# Binding a strand and helix of a nicotinamide-nucleotide amidohydrolase family protein

A tryptophan, the only one in the target sequence, marked the binding site on this nicotinamide-nucleotide amidohydrolase family protein from an Actinomycetota bacterium. The binder was a 75-residue miniprotein. All structures and binding effects described here were computed, and none was tested by experiment.

Target sequence: MSSTRRGAARVVELLHANGKSICTAESITGGDLASALVDIAGASTVFAGGVTTYSLEAKRAVLGFSETELADGAVSAEVATYMAQRVRKLFGTDYALSTTGVAGPGPHRGVAQGTVWLGFASKTSSGAISVDLAGVRDLPTSGSARNVIREAAVTAALDLVFTQAVFDGLHPQT

Starting binder: MKKTIIFTQKVDERGRPYLEADVTVERENPDGSVDRETLRARLYDPDGDADFNFTPEDYMRVLREAMEEIKRRLR

Here is the predicted structure of the unmutated complex.
């Protein structure tokens, strides 16, 4: 079982056991985070849905970002946090995850390939985590680096929400 | 109680990677006033590796340390 599938399974199990729900707002991961959750049998008891707000315009149209909020692009702690907070309100879920960053090839708007911010939100907590995935740029095949970065972002996002839910007081099954 | 938590993976001036938790906690008192504390806590990778290898347990540890200090300040 891949690390992504293990991560998704434990998130679904934790949320199901505690009667909690989750949604997603994805940029860099393009829907793969939602797909990883849906891959798990029983996901329908916890996963409400998600949005893919890949462009800045989609973030404005779907998640209500102003042009001022996006003036420096979308790869920041602030935007990642707001994405998670806003999608949580949109779907009415207990938890939300967001993803934004630069998969490449190369930099985007001056932000280096491998720069990733993952956001989370719950009723009592919100925030973001920076993840530096630049190490994958050293792989022998430059054509695979983009999607390796995107998959690493999915795995990290799943670990983030699991960690935050446990910190919120949810109990893993024994 | 409401928490805002920003985790940042950083490198210090000697090139050592560390995990920083920037935690803001807000607590509304019975009279409607709000107590607010912000604290930064830092956790170094014990292996001294230049790569960022922080585990979920590392995130929990740095967050727990920050929260314990914030609770002391809010008493």
């Amino acid at each position: 079982m891949s690390s992504t599938r293990r991560g998704a399974a434990r998130v679904v199990e934790l949320l199901h056991a505690n009667g909690k729900s989750i949604c997603t707002a994805e940029s860099i991961t393009g829907g793969d985070l939602a797909s990883a959750l849906v891959d798990i049998a029983g996901a329908s008891t916890v996963f409400a849905g998600g949005v893919t707000t890949y462009s800045l315009e989609a973030k404005r149209a779907v998640l209500g970002f102003s042009e001022t909020e996006l003036a420096d692009g979308a790869v920041s702690a602030e935007v990642a946090t707001y994405m998670a907070q806003r999608v949580r309100k949109l779907f009415g879920t207990d938890y939300a995850l967001s993803t934004t960053g630069v998969a490449g090839p190369g930099p985007h708007r001056g932000v280096a390939q491998g720069t990733v911010w993952l956001g989370f939100a719950s009723k009592t907590s919100s925030g973001a985590i920076s993840v530096d995935l630049a190490g994958v740029r050293d792989l022998p095949t430059s054509g695979s680096a983009r999607n390796v970065i995107r998959e690493a972002a999915v795995t990290a996002a799943l670990d983030l929400v699991f960690t935050q839910a446990v910190f919120d007081g949810l109990h893993p099954q024994t | 109680m409401k928490k805002t938590i920003i985790f940042t993976q950083k490198v210090d001036e000697r090139g050592r990677p560390y995990l920083e938790a920037d935690v803001t906690v807000e607590r509304e008192n019975p009279d409607g006033s709000v107590d607010r504390e912000t604290l930064r806590a830092r956790l170094y990778d014990p292996d001294g590796d230049a790569d960022f290898n922080f585990t979920p347990e590392d995130y929990m540890r740095v967050l727990r340390e920050a929260m314990e200090e914030i609770k002391r300040r809010l008493r």

The binder's first strand paired with the target backbone from T124 to S130, with binder I6 against the tryptophan, W117. The binder's helix lay across target I129, D159, T163 and F167. Each design was made from the best one so far, called the parent, and compared with it.

## The paired strands and the neighboring helix

The first design changed I to N at position 6, P to Y at position 56 and R to Q at position 64. In predicted binding, it was a large step backward from the parent. Binder I6 had nestled among target A77, W117, G127 and A128, while P56 met target D159 and R64 grazed F167. The variant could not be placed reliably on the target. Putting a polar amide into a largely nonpolar patch may have hurt, but that change was not isolated.

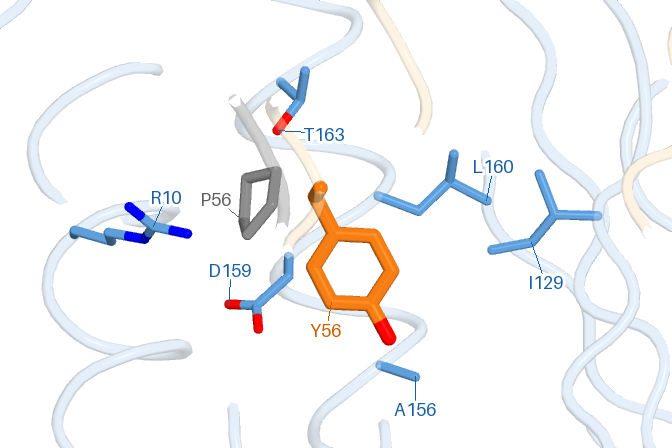
P to Y at position 56, with the old side chain gray, the new one orange, and target R10, I129, A156, D159, L160 and T163 blue. The close-ups each come from a single predicted structure, whose polar contacts are dashed; the description keeps to bonds found in a majority of the models.

Changing K to H at position 3, F to R at position 7 and M to Y at position 60 gave a large predicted affinity loss. Binder K3 and F7 had hydrogen-bonded to the target strand through their backbones, and M60 had rested on target T163. Again no dependable bound arrangement emerged, so the contacts could not identify the cause.

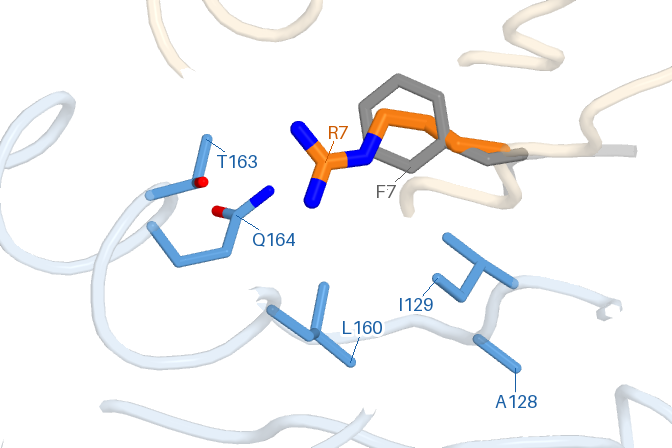
F to R at position 7, near target A128, I129, L160, T163 and Q164.

With T to E at position 8 in place, modeled binding was stronger than for the parent. Threonine on this strand had only brushed target W117 and S130, whereas glutamate lay against W117. Its longer side chain probably reached the broad indole ring more easily. This design became the parent.

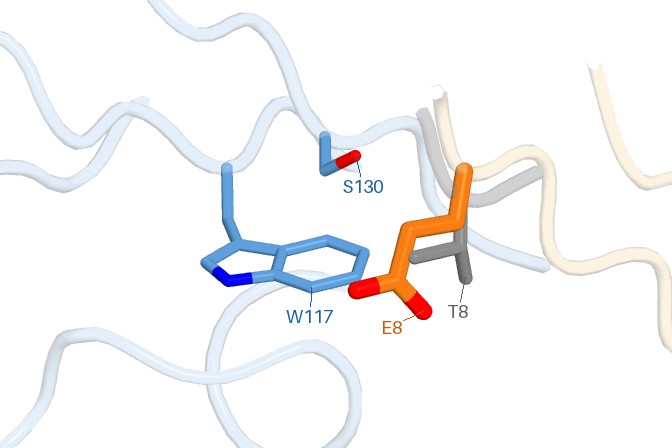
T to E at position 8, beside target W117 and S130.

Carrying F to V at position 7, E to T at position 8 and M to F at position 60, the binder was predicted to bind worse than the parent. V7 preserved the strand pairing and the contact with target I129. Position 60 shifted from target T163 to D159 and L160, and binder K3 lost its hydrogen bond to target S125. T8 once more barely reached W117, so undoing the previous gain likely contributed.

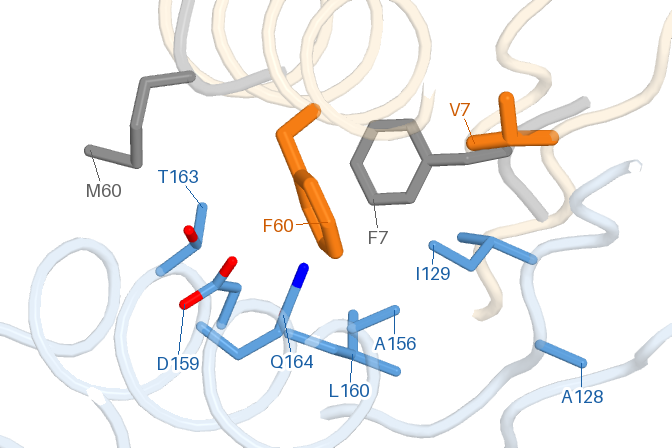
F to V at position 7 and M to F at position 60, with target residues including I129, D159, L160 and T163.

In computed binding, F to G at position 7, P to T at position 56 and L to M at position 63 together were neither a gain nor a loss. Glycine kept the backbone pairing but gave up target I129. T56 still met target D159, while position 63 left F167 and only skimmed Q164. A new hydrogen bond from binder Y59 to the target S130 backbone may have compensated. The parent was retained.

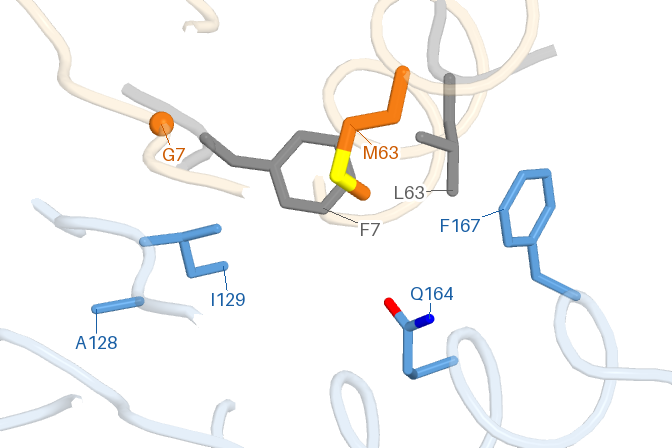
F to G at position 7 and L to M at position 63, near target A128, I129, Q164 and F167.

The design with K to P at position 3, F to I at position 7 and L to V at position 63 showed a predicted affinity loss. Proline has no amide hydrogen to donate, consistent with the loss of the backbone bond to target T124. I7 kept phenylalanine's contacts, but the shorter V63 lost target F167, as did binder M67. Binder Y59 gained its bond to S130 here too, apparently without making up the difference.

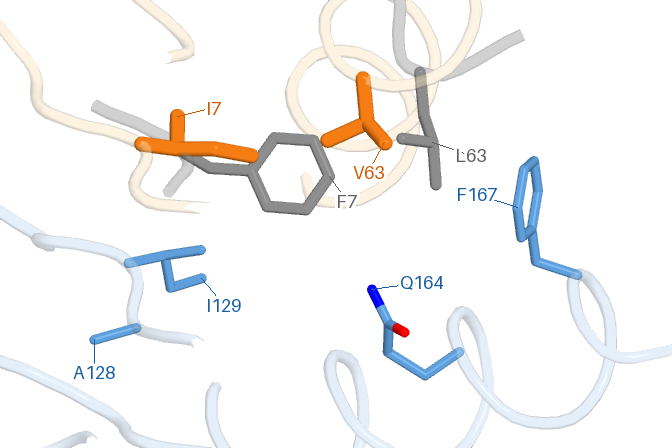
F to I at position 7 and L to V at position 63, near target A128, I129, Q164 and F167.

With F to R at position 7, P to F at position 56 and L to A at position 63, expected binding was weaker than for the parent. R7 added a hydrogen bond to target Q164, and F56 reached beyond D159 to I129 and L160. However, A63 lost steady contact with the target, binder I5 left target F120, and binder K3 lost its bond to S125. These losses seemingly outweighed the additions.

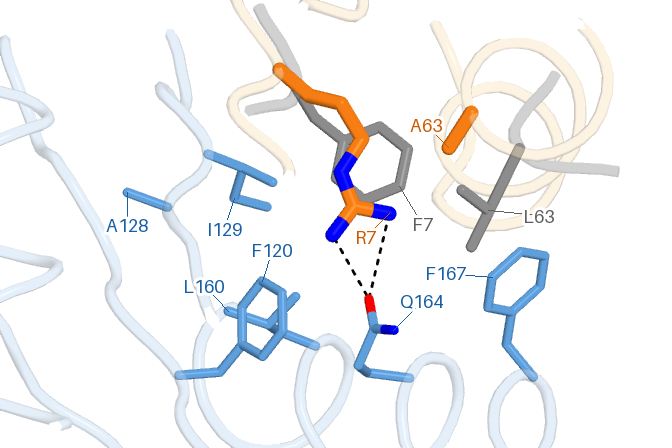
F to R at position 7 and L to A at position 63, with target residues including F120, I129, Q164 and F167.

Carrying I to V at positions 5 and 6 and L to A at position 63, the binder was predicted to bind far worse than the parent. Each change trimmed a nonpolar side chain: I5 had touched target F120, I6 the W117 patch, and L63 target F167. No reliable complex was obtained, so cumulative loss of packing was only a plausible explanation.

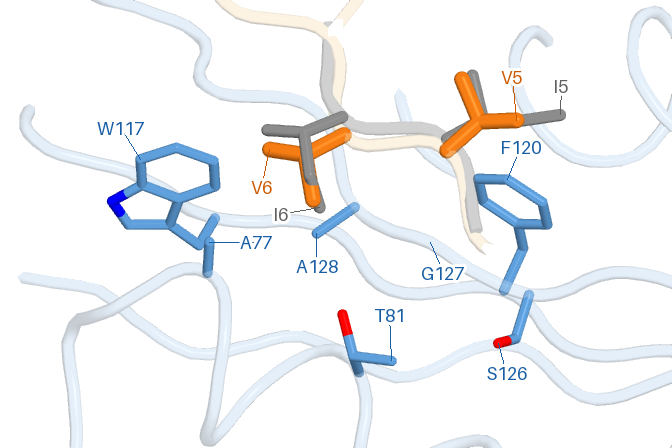
I to V at positions 5 and 6, with target residues including A77, W117, F120, G127 and A128.

## The rim around target D132, Q164 and W117

The next design combined F to V at position 7, N to R at position 53 and M to N at position 67. In predicted binding, it was a large improvement over the parent. Loop residue N53 had made no lasting contact, but the long, positive arginine formed a salt bridge with target D132. On the helix, N67 kept methionine's contact with target F167 and hydrogen-bonded to Q164. V7 kept the contacts of F7.

Binder Y59 also moved from target I129 to S130 and V131 and bonded to the D132 backbone, while the K3 bond to target S125 and the I5 contact with target F120 disappeared. The new polar pairs probably helped, though their shares could not be separated. All three changes were carried forward.

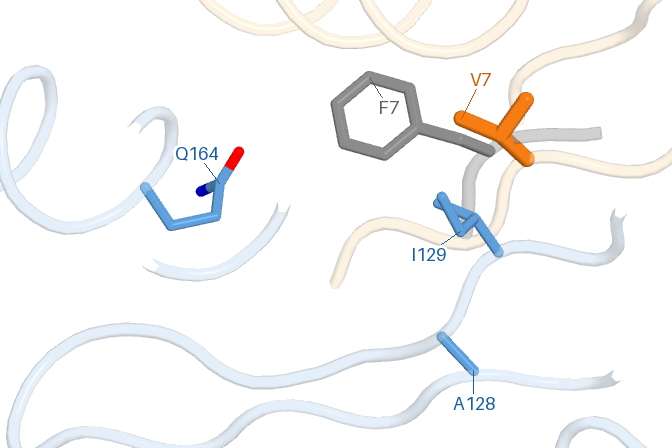
F to V at position 7, beside target A128, I129 and Q164.

Changing E to I at position 8, P to V at position 56 and E to D at position 68 brought a large computed affinity loss. I8 kept target W117 and added S130, and V56 reached A156 where proline now had no steady partner. The shorter D68 nearly lost target F167. Binder I6 also left target G127 and A128, and Q9 lost its backbone bond to S130, suggesting a less well seated strand.

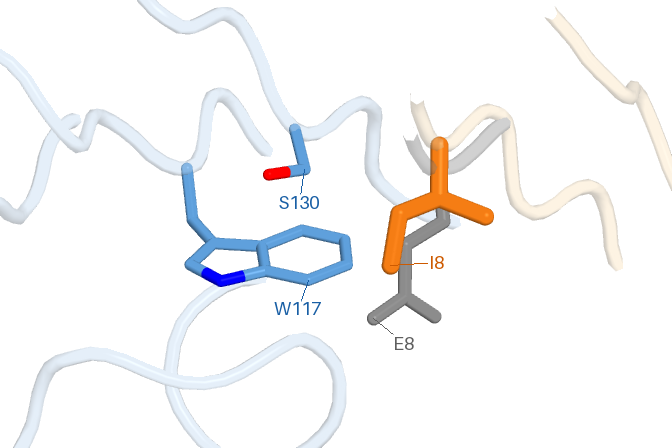
E to I at position 8, beside target W117 and S130.

With K to N at position 2, E to Y at position 8 and R to T at position 64, modeled binding was far weaker than for the parent. All three kept their target partners: position 2 grazed K123 and T124, position 8 met W117, and position 64 met F167. Binder I6 again lost target A128, and Q9 its bond to S130. Replacing glutamate may have unsettled the strand, but the contacts did not fully explain so large a drop.

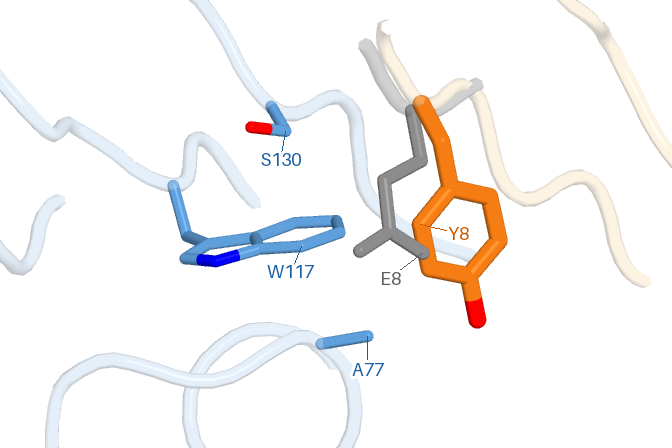
E to Y at position 8, near target A77, W117 and S130.

## The groove between target strand and helix, and its surroundings

Carrying D to S at position 45, P to F at position 56 and L to F at position 63, the binder was predicted to bind better than the parent. Loop position 45 stayed out of contact. F56 engaged target V131, A156 and D159, where the parent's proline had no steady hold. L63 had met target T163 and Q164, and F63 added F120, I129 and L160.

The aromatic rings probably filled this largely hydrophobic groove more completely, although neither was tested alone. The gain came despite lost hydrogen bonds from binder Q9 and Y59 to target S130 and D132. This design became the parent.

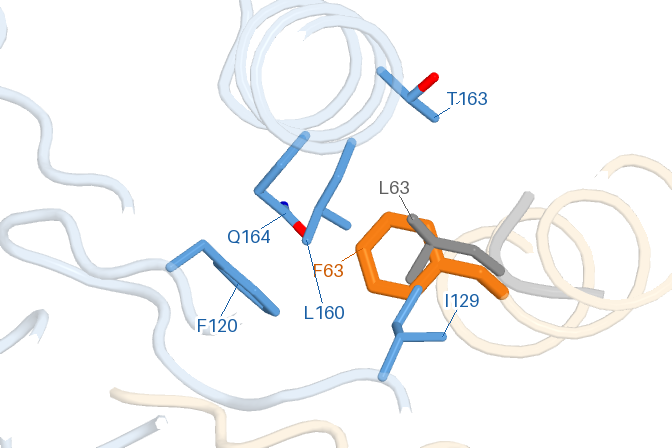
L to F at position 63, among target F120, I129, L160, T163 and Q164.

For expected binding, R to D at position 14, A to P at position 50 and R to Q at position 75 amounted to neither a gain nor a loss. These loop positions had no stable target contact before or after, which probably explained why even a charge reversal was tolerated. The parent was kept.

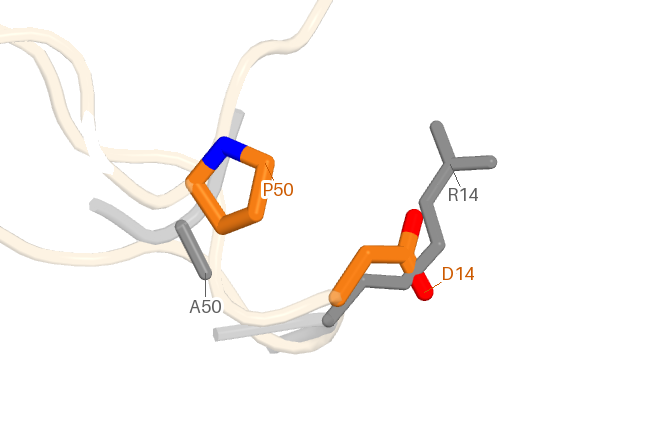
R to D at position 14 and A to P at position 50, with no target residue close enough to draw.

The change V to L at position 62 left predicted affinity about level with the parent. Although next to F63 on the binder helix, neither side chain engaged the target, a reminder that adjacent helical residues point in different directions. The change was not kept.

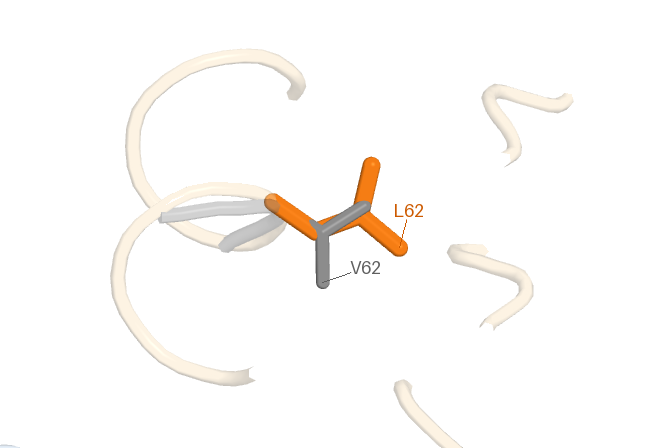
V to L at position 62, with no target residue near enough to show.

With V to I at position 23, Y to L at position 44 and V to L at position 62, computed binding was about the same as for the parent. These sites, on the binder's second strand, third strand and helix, made no persistent target contact in either form. The parent again stood.

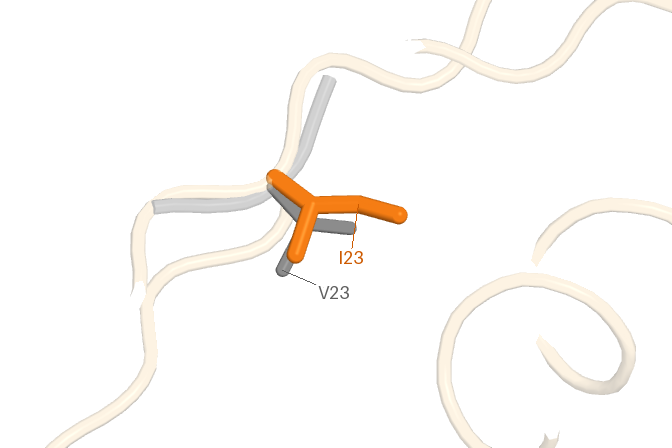
V to I at position 23, with no target residue within drawing range.

## The whole interface

The best design carried V7, E8, S45, R53, F56, F63 and N67 as its differences from the start. It was predicted to bind far better than the starting binder, with a confidently modeled interface.

Final binder: MKKTIIVEQKVDERGRPYLEADVTVERENPDGSVDRETLRARLYSPDGDADFRFTFEDYMRVFREANEEIKRRLR

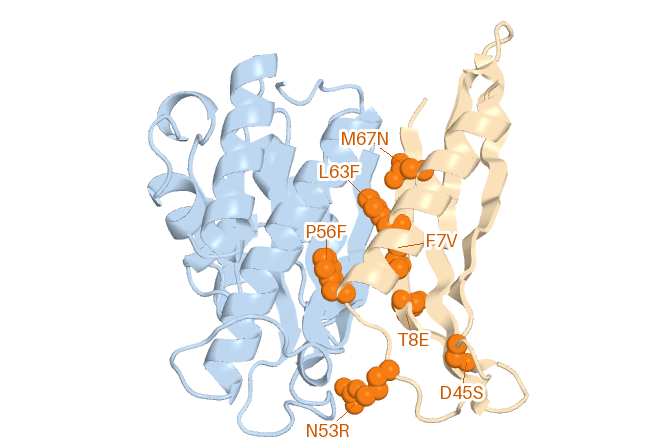
The final complex, with the target pale blue, the binder pale orange, and side chains that differ from the start as orange spheres.

The predictions favored a binder strand paired with target T124 to S130 through the backbones of positions 3, 5 and 7, with isoleucine at 6 and glutamate at 8 against target W117. Valine sufficed at 7. Only the benefit of E8 was shown by a single change.

On the binder helix, they favored aromatic side chains at 56, 59 and 63 over the target surface around F120, I129, V131 and L160, supported by M60. At the rim, they favored a long, positive residue at 53 for target D132 and a small amide at 67 for Q164, while binder R64, N67, E68 and K71 surrounded target F167.

The changes to avoid, each seen only in combination with others, were proline at 3, smaller side chains at 5 and 6, a polar one at 6, replacement of E8, and valine or alanine at 63. Changes confined to positions away from the target made little predicted difference.